The target is a bacterial heavy metal transport/detoxification protein.

Target sequence: MNQVTFNIEGMHCEACARTIRALLETEPGVKSVDVSFDPGTARILFDPNAANEARLKSRIEKPGYRVVDRAERP

Starting nanobody, numbered sequentially along the chain: QVQLVESGGGLVQAGDSLRLSCAASGRTSSILWMGWFRQAPGKERERVASILLPLDITDYADSVKGRFTISRDNAKRTLYLQMNTLKPEDTAVYYCAALDRSNDMYWGQGTQVTVSS

Predicted complex (target, then binder):
Amino acid sequence: MNQVTFNIEGMHCEACARTIRALLETEPGVKSVDVSFDPGTARILFDPNAANEARLKSRIEKPGYRVVDRAERP
Amino acid sequence: QVQLVESGGGLVQAGDSLRLSCAASGRTSSILWMGWFRQAPGKERERVASILLPLDITDYADSVKGRFTISRDNAKRTLYLQMNTLKPEDTAVYYCAALDRSNDMYWGQGTQVTVSS
């Protein structure tokens, strides 16, 4: 099992958090998701044989949310 | 393959309402998310409103909250955006989009909405 935490820009309300949680929970291999909108973070536990960090990121970004790289700010 | 076709755009006055429609066809059973984006001249495309299937969890950009409502019909193949109290800053091409379970994103060709003061 691997874990990743994303910082998500513009997540200001519970509806945003619910949407992002549900988007991630539908990804095969995701075991648990913990999303907060104050601050905007998503912590994801996943099976690396079925999911990967880049795919999880794209599942958030394609619907128009912005993931901020914790190592560098985009 | 999923095809999305928008309709309902046009020229209106500030304060007016418009209803956009997006007809989805093809392999729609794997769609987990649908939404509306818009792009004004010289600006980046931005998410306006979205709906997560099957529970119909909706989410709105701050700039449209309270004025716009996303919905879909009982066949779940048509997406709507009701746009009330339109402002000149809402002028944009509006795009329907869908995301499937495989992370494939589908786009319509867009419909122009122009709001004059």

All structures and binding outcomes here are computed predictions, and none comes from an assay.

The first mutant changes the nanobody's leucine 52 to serine and leucine 99 to glycine. Leu52, in CDR2, rests on target Ala22 and Leu23, and Leu99, in CDR3, on target Lys62 and Pro63. The pair is expected to hurt. The nanobody docks differently, with Ser52 hydrogen bonding to target Thr19 and Tyr65 and Gly99 only grazing target His12. Removing two hydrophobic side chains probably undermines the original fit.

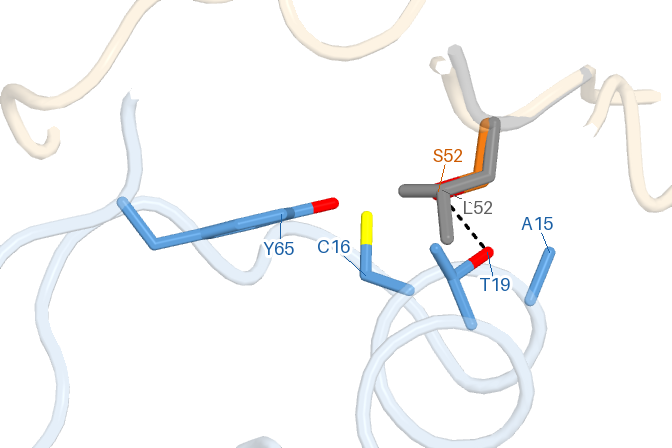
Leucine 52 to serine, with the parent laid onto the new pose, the old side chain gray, the new one orange, and target Ala15, Cys16, Thr19 and Tyr65 blue. The close-ups each come from a single predicted structure, whose polar contacts are dashed; a bond that most other predictions lack is treated as absent in the text.

The next mutant changes isoleucine 57 to glutamine and leucine 99 to aspartate. Ile57, in CDR2, lies against target Arg18, and Leu99 against target Lys62 and Pro63. This is predicted to be severely damaging. No reliable binding pose emerges, so contacts cannot explain the loss, though both changes replace hydrophobic groups with polar ones.

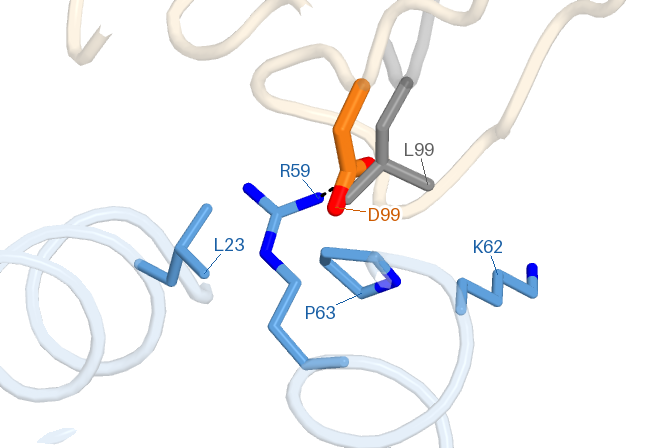
Leucine 99 to aspartate, with target Leu23, Arg59, Lys62 and Pro63.

The binder's Asp59, in CDR2, touches target Cys16 and hydrogen bonds to target Tyr65. Changing aspartate 59 to alanine, along with leucine 99 to proline, is computed to be unfavorable. The pose shifts, Pro99 makes no lasting contact, and the binder's Trp33 leaves target Leu23 while its Phe37 leaves target Pro63 and Gly64. Proline's rigid backbone may distort CDR3.

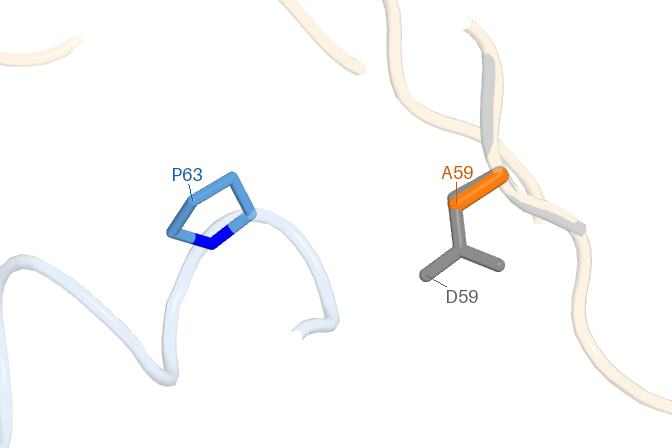
Aspartate 59 to alanine near target Pro63, with the parent laid onto the new pose.

Aspartate 59 to serine comes with methionine 105 to tryptophan, at a CDR3 position resting on target Lys62. These changes are expected to hurt. Trp105 reaches target Pro63 as well, but the binder's Leu99 loses target Lys62, and Ser59 only brushes its neighbors. The larger ring may not repay the contacts lost.

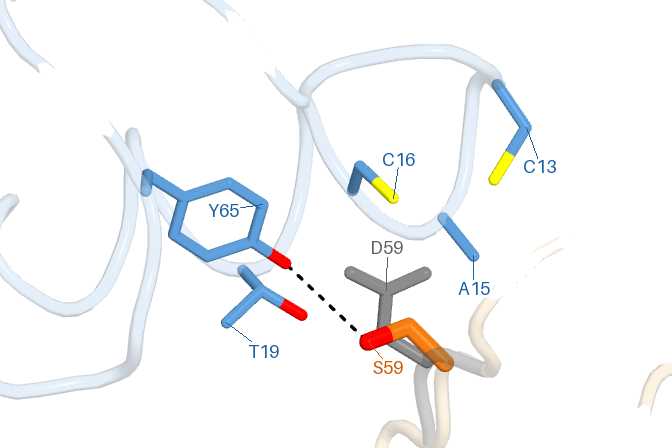
Aspartate 59 to serine, with target Ala15, Cys16 and Tyr65.

Another mutant pairs aspartate 59 to asparagine with arginine 101 to lysine. Arg101, in CDR3, hydrogen bonds to target Arg59 through its backbone. The pair is predicted to be tolerated, without displacing the parent. Lys101 keeps the backbone bond, and Asn59 trades target Tyr65 for hydrogen bonds to target Thr19 and the Cys16 backbone, apparently an even exchange.

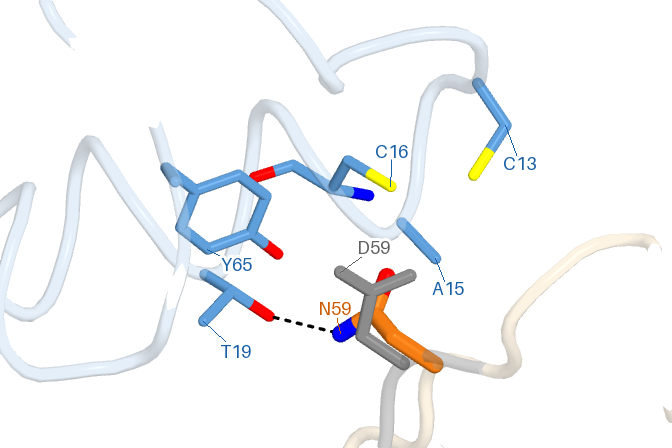
Aspartate 59 to asparagine, with target Ala15, Cys16, Thr19 and Tyr65.

Leucine 32 to asparagine alters a CDR1 residue that skims target Leu23, Thr26 and Arg59, while leucine 52 to glycine alters the one on target Ala22 and Leu23. The result is computed to be strongly unfavorable. Asn32 hydrogen bonds to target Thr26 and Arg59, but Gly52 has no stable contact. The new polar bonds seem unable to replace hydrophobic packing on the helix.

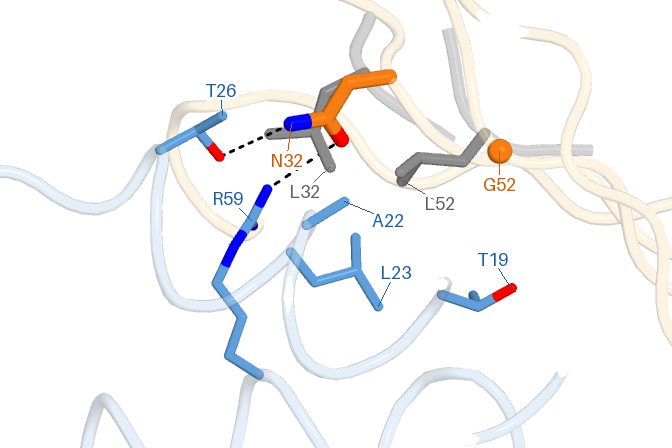
Leucine 32 to asparagine and leucine 52 to glycine, with target Ala22, Leu23, Thr26 and Arg59.

Isoleucine 57 to valine and aspartate 59 to glutamine change the residues facing target Arg18 and target Cys16 and Tyr65, respectively. This mutant is predicted to be damaging. Both new residues keep those partners, and the binder's Arg47 even gains hydrogen bonds to the target backbone, so the contacts do not explain the result.

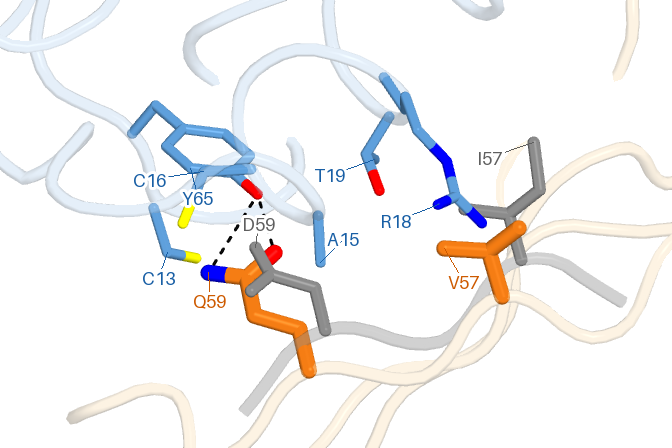
Isoleucine 57 to valine and aspartate 59 to glutamine, with target Cys16, Arg18 and Tyr65.

In CDR3, leucine 99 to tyrosine is combined with asparagine 103 to aspartate. Leu99 touches target Lys62 and Pro63, while Asn103 lies on target Arg59 and hydrogen bonds with target Arg55, Ser58 and Lys62. The changes are expected to help, and this mutant becomes the parent. Tyr99 keeps leucine's partners, adds target Leu23 and Arg59, and hydrogen bonds to that arginine. Asp103 forms a salt bridge with target Lys62. A broad ring and a negative charge plausibly both suit this basic helix.

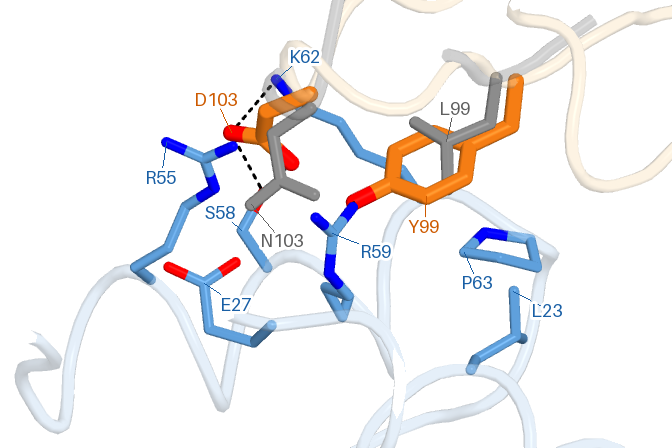
Leucine 99 to tyrosine and asparagine 103 to aspartate, with target Leu23, Arg55, Ser58, Arg59 and Lys62.

The binder's Trp33, in CDR1, sits on target Leu23 and Pro63, and its Arg101 backbone now bonds to target Arg55 and Arg59. Changing tryptophan 33 to isoleucine and arginine 101 to tryptophan is computed to be neutral, and the parent stays. All these contacts persist, suggesting that a smaller hydrophobe can serve at 33 and that 101 works mainly through its backbone.

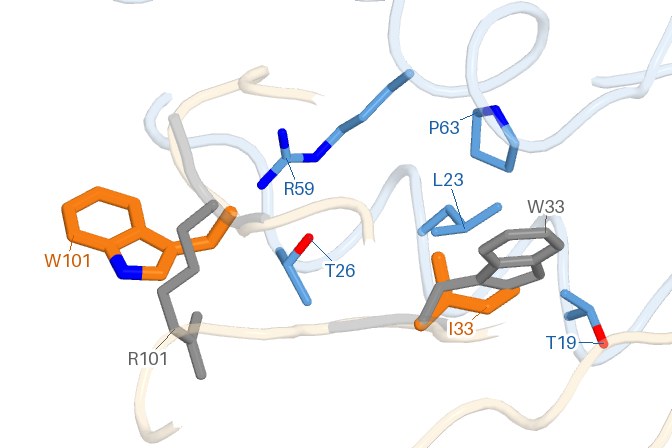
Tryptophan 33 to isoleucine and arginine 101 to tryptophan, with target Leu23, Arg59 and Pro63.

Next come leucine 32 to isoleucine and leucine 52 to isoleucine. In this parent, Leu32 contacts target Leu23 and Thr26, and Leu52 target Ala22 and Leu23. The pair is predicted to be advantageous and is carried forward. Ile32 retains only target Thr26, while Ile52 adds target Thr19. Branching nearer the backbone may fit this helix better, though neither change is tested alone.

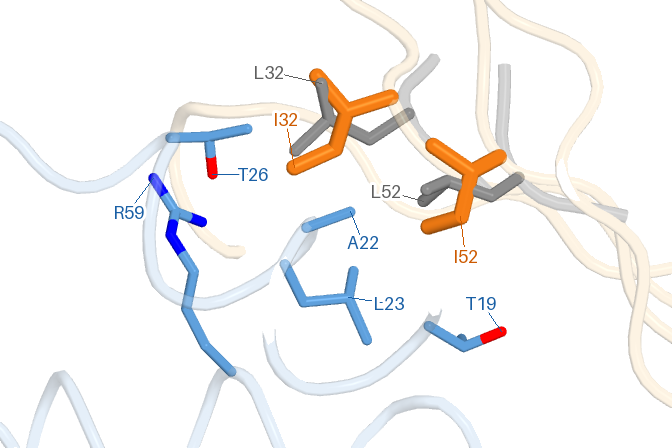
Leucine 32 to isoleucine and leucine 52 to isoleucine, with target Thr19, Ala22, Leu23 and Thr26.

The binder's Ile52 now covers target Thr19, Ala22 and Leu23, whereas its Ile57 only grazes that helix. Isoleucine 52 to methionine with isoleucine 57 to tyrosine is expected to make little difference and is not kept. Met52 loses target Thr19 and Tyr57 hardly reaches it, but the binder's Asp59 gains a hydrogen bond there, which may compensate.

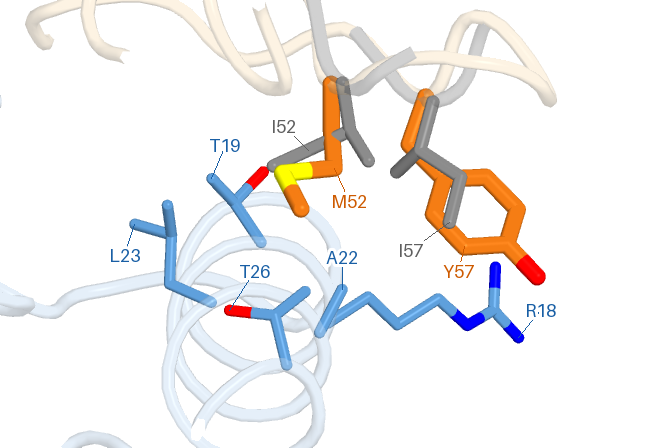
Isoleucine 52 to methionine and isoleucine 57 to tyrosine, with target Arg18, Thr19, Ala22 and Leu23.

Tryptophan 33 to leucine, over target Leu23 and Pro63, is joined by aspartate 59 to glutamate, beside target Ala15, Cys16 and Tyr65. The combination is computed to be unfavorable. Each new residue keeps the same partners, leaving the cause unclear. Leucine may fill the space less well, or the longer acid may fit awkwardly.

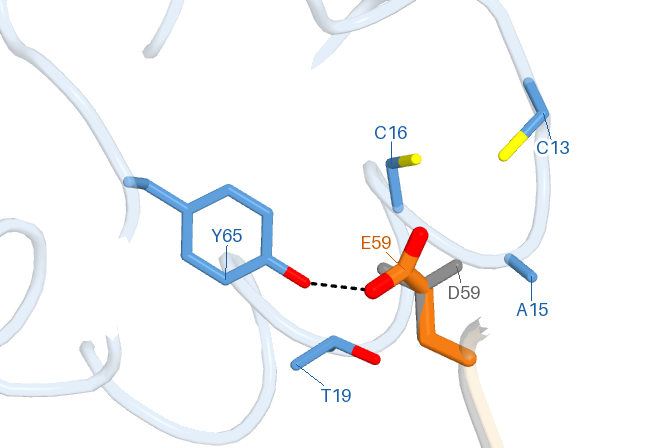
Aspartate 59 to glutamate, with target Ala15, Cys16 and Tyr65.

Isoleucine 32 to arginine changes the residue on target Thr26, and arginine 101 to tryptophan the one whose backbone bonds to target Arg55 and Arg59. Together they are expected to hurt badly. The mutant has no dependable pose. Since Trp101 is tolerated in an earlier mutant, suspicion falls on Arg32, which would bring positive charge near target Arg59.

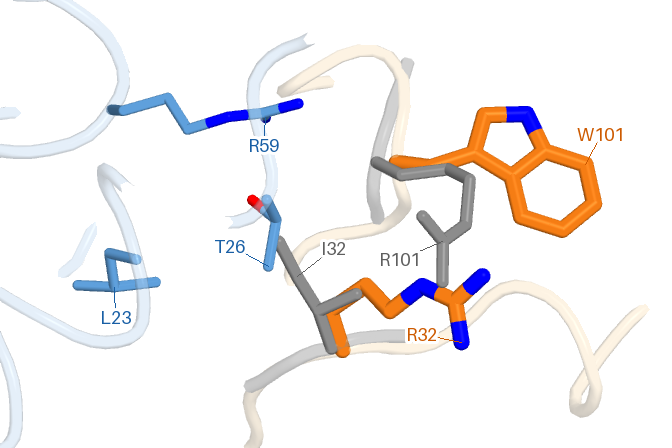
Isoleucine 32 to arginine and arginine 101 to tryptophan, laid onto the parent's pose, with target Leu23, Thr26 and Arg59.

Isoleucine 52 to valine, on the target's Thr19 helix, accompanies aspartate 103 to proline. Asp103 touches target Arg55, hydrogen bonds to target Ser58, and holds target Lys62 through both charge and backbone. This is predicted to be highly damaging. Val52 keeps its partners, but Pro103 loses the bonds, and the binder's Tyr99 leaves target Pro63. Proline, lacking both a charge and a backbone NH, is the likelier cause.

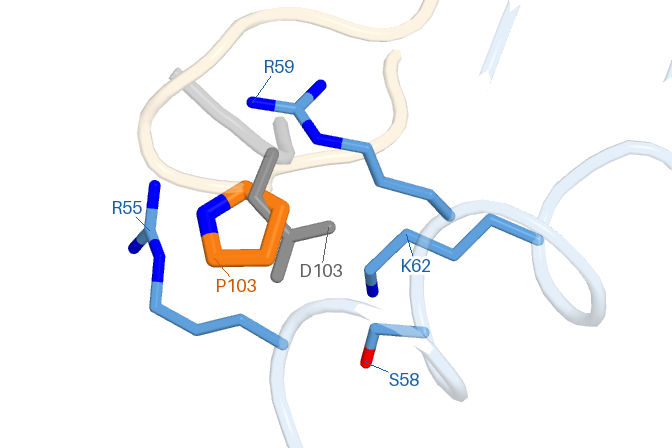
Aspartate 103 to proline, with target Arg55, Ser58, Arg59 and Lys62.

The binder's Ser50, in CDR2, lightly touches target Thr19 and Tyr65. Serine 50 to valine, together with isoleucine 52 to methionine, is computed to be very unfavorable. Met52 keeps isoleucine's contacts, but binder Phe37, Asp59 and Tyr99 lose target Gly64, Ala15 and Pro63, respectively. Given the earlier tolerance of Met52, the bulkier Val50 probably disturbs the fit.

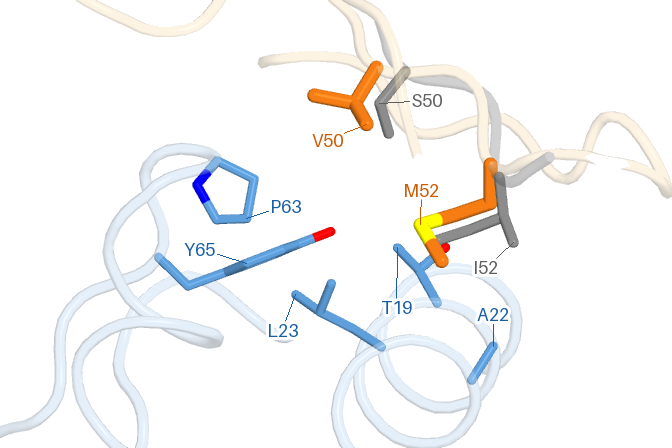
Serine 50 to valine and isoleucine 52 to methionine, with target Thr19, Leu23, Pro63 and Tyr65.

Isoleucine 57 to valine changes a marginal contact near target Arg18, and tyrosine 99 to leucine the ring spanning target Leu23, Arg59, Lys62 and Pro63. The mutant is expected to hurt. Leu99 reaches only the latter two, although the binder's Asp103 gains salt bridges to target Arg55 and Arg59. This suggests that tyrosine matters, but Val57, also present in an earlier unfavorable mutant, may share the blame.

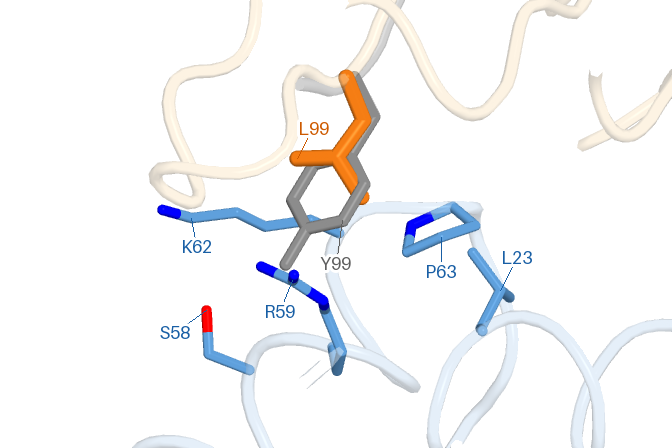
Tyrosine 99 to leucine, with target Leu23, Arg59, Lys62 and Pro63.

Aspartate 59 to alanine returns, now with aspartate 100 to leucine. Asp59 contacts target Ala15 and Cys16 and bonds to target Tyr65, while Asp100, in CDR3, scarcely meets target Arg59. The pair is computed to be favorable and gives the new parent. Ala59 keeps the packing without the hydrogen bond, and Leu100 stays peripheral. Binder Ile32 gains target Leu23 and Arg59, and binder Arg47 bonds to the target Gly10 backbone, although binder Tyr99 and Asp103 lose some packing. Shedding two charges may lower the cost of displacing water, and the earlier loss with Ala59 may reflect Pro99.

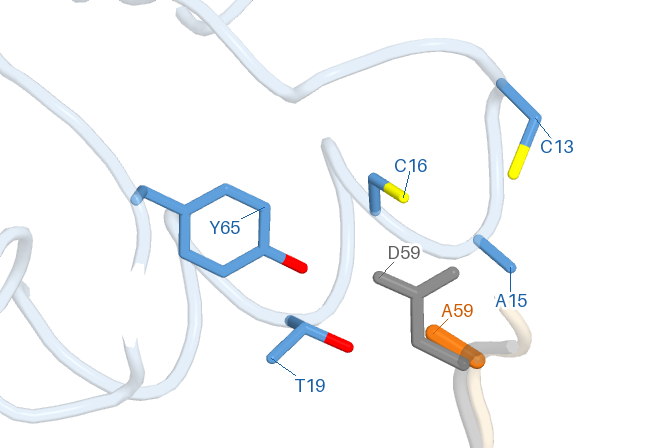
Aspartate 59 to alanine, with target Ala15, Cys16 and Tyr65.

Isoleucine 52 to leucine, over target Thr19, Ala22 and Leu23, is paired with serine 102 to aspartate, at a CDR3 position that skims target Arg55. The changes are predicted to be tolerated, and the parent is retained. Leu52 covers the same residues, and Asp102 seems too loosely engaged for its charge to matter.

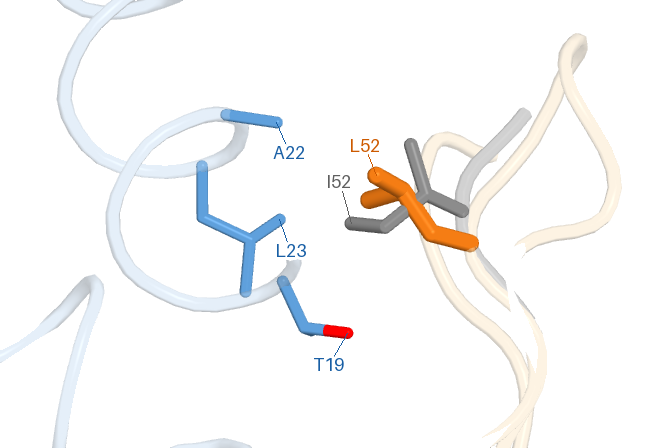
Isoleucine 52 to leucine, with target Thr19, Ala22 and Leu23.

The best design carries Ile32, Ile52, Ala59, Tyr99, Leu100 and Asp103, and is predicted to bind far better than the starting nanobody.

Final sequence: QVQLVESGGGLVQAGDSLRLSCAASGRTSSIIWMGWFRQAPGKERERVASIILPLDITAYADSVKGRFTISRDNAKRTLYLQMNTLKPEDTAVYYCAAYLRSDDMYWGQGTQVTVSS

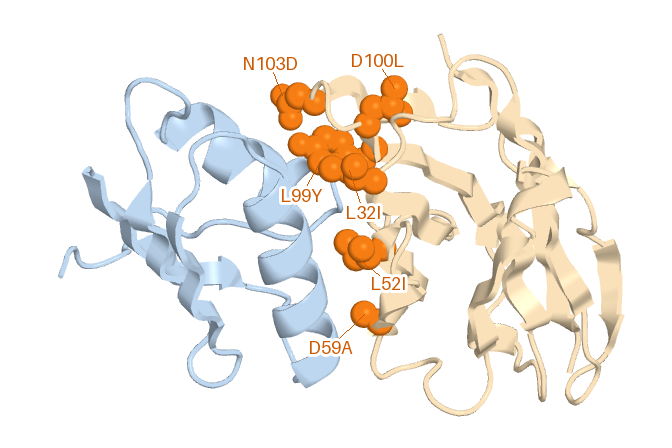
The final complex, with the target pale blue, the binder pale orange, and side chains that differ from the start as orange spheres.

The predictions favor a binder that covers target Thr19, Ala22, Leu23 and Thr26 with hydrophobic side chains at 32, 33 and 52, with isoleucine, leucine or methionine all workable at 52. Against the target's basic Arg55, Arg59 and Lys62, they favor tyrosine at 99 and aspartate at 103, supported by the binder's Met105 and the backbone of 101. Framework Phe37 and Arg47 hold the target loop from Pro63 to Tyr65. Alanine suffices at binder position 59, at least alongside Leu100.

The predictions disfavor mutants with glycine or serine at 52, glycine, aspartate or proline at 99, proline at 103, arginine at 32, or valine at 50. Because every mutant carries two changes, these preferences at single positions remain inferences.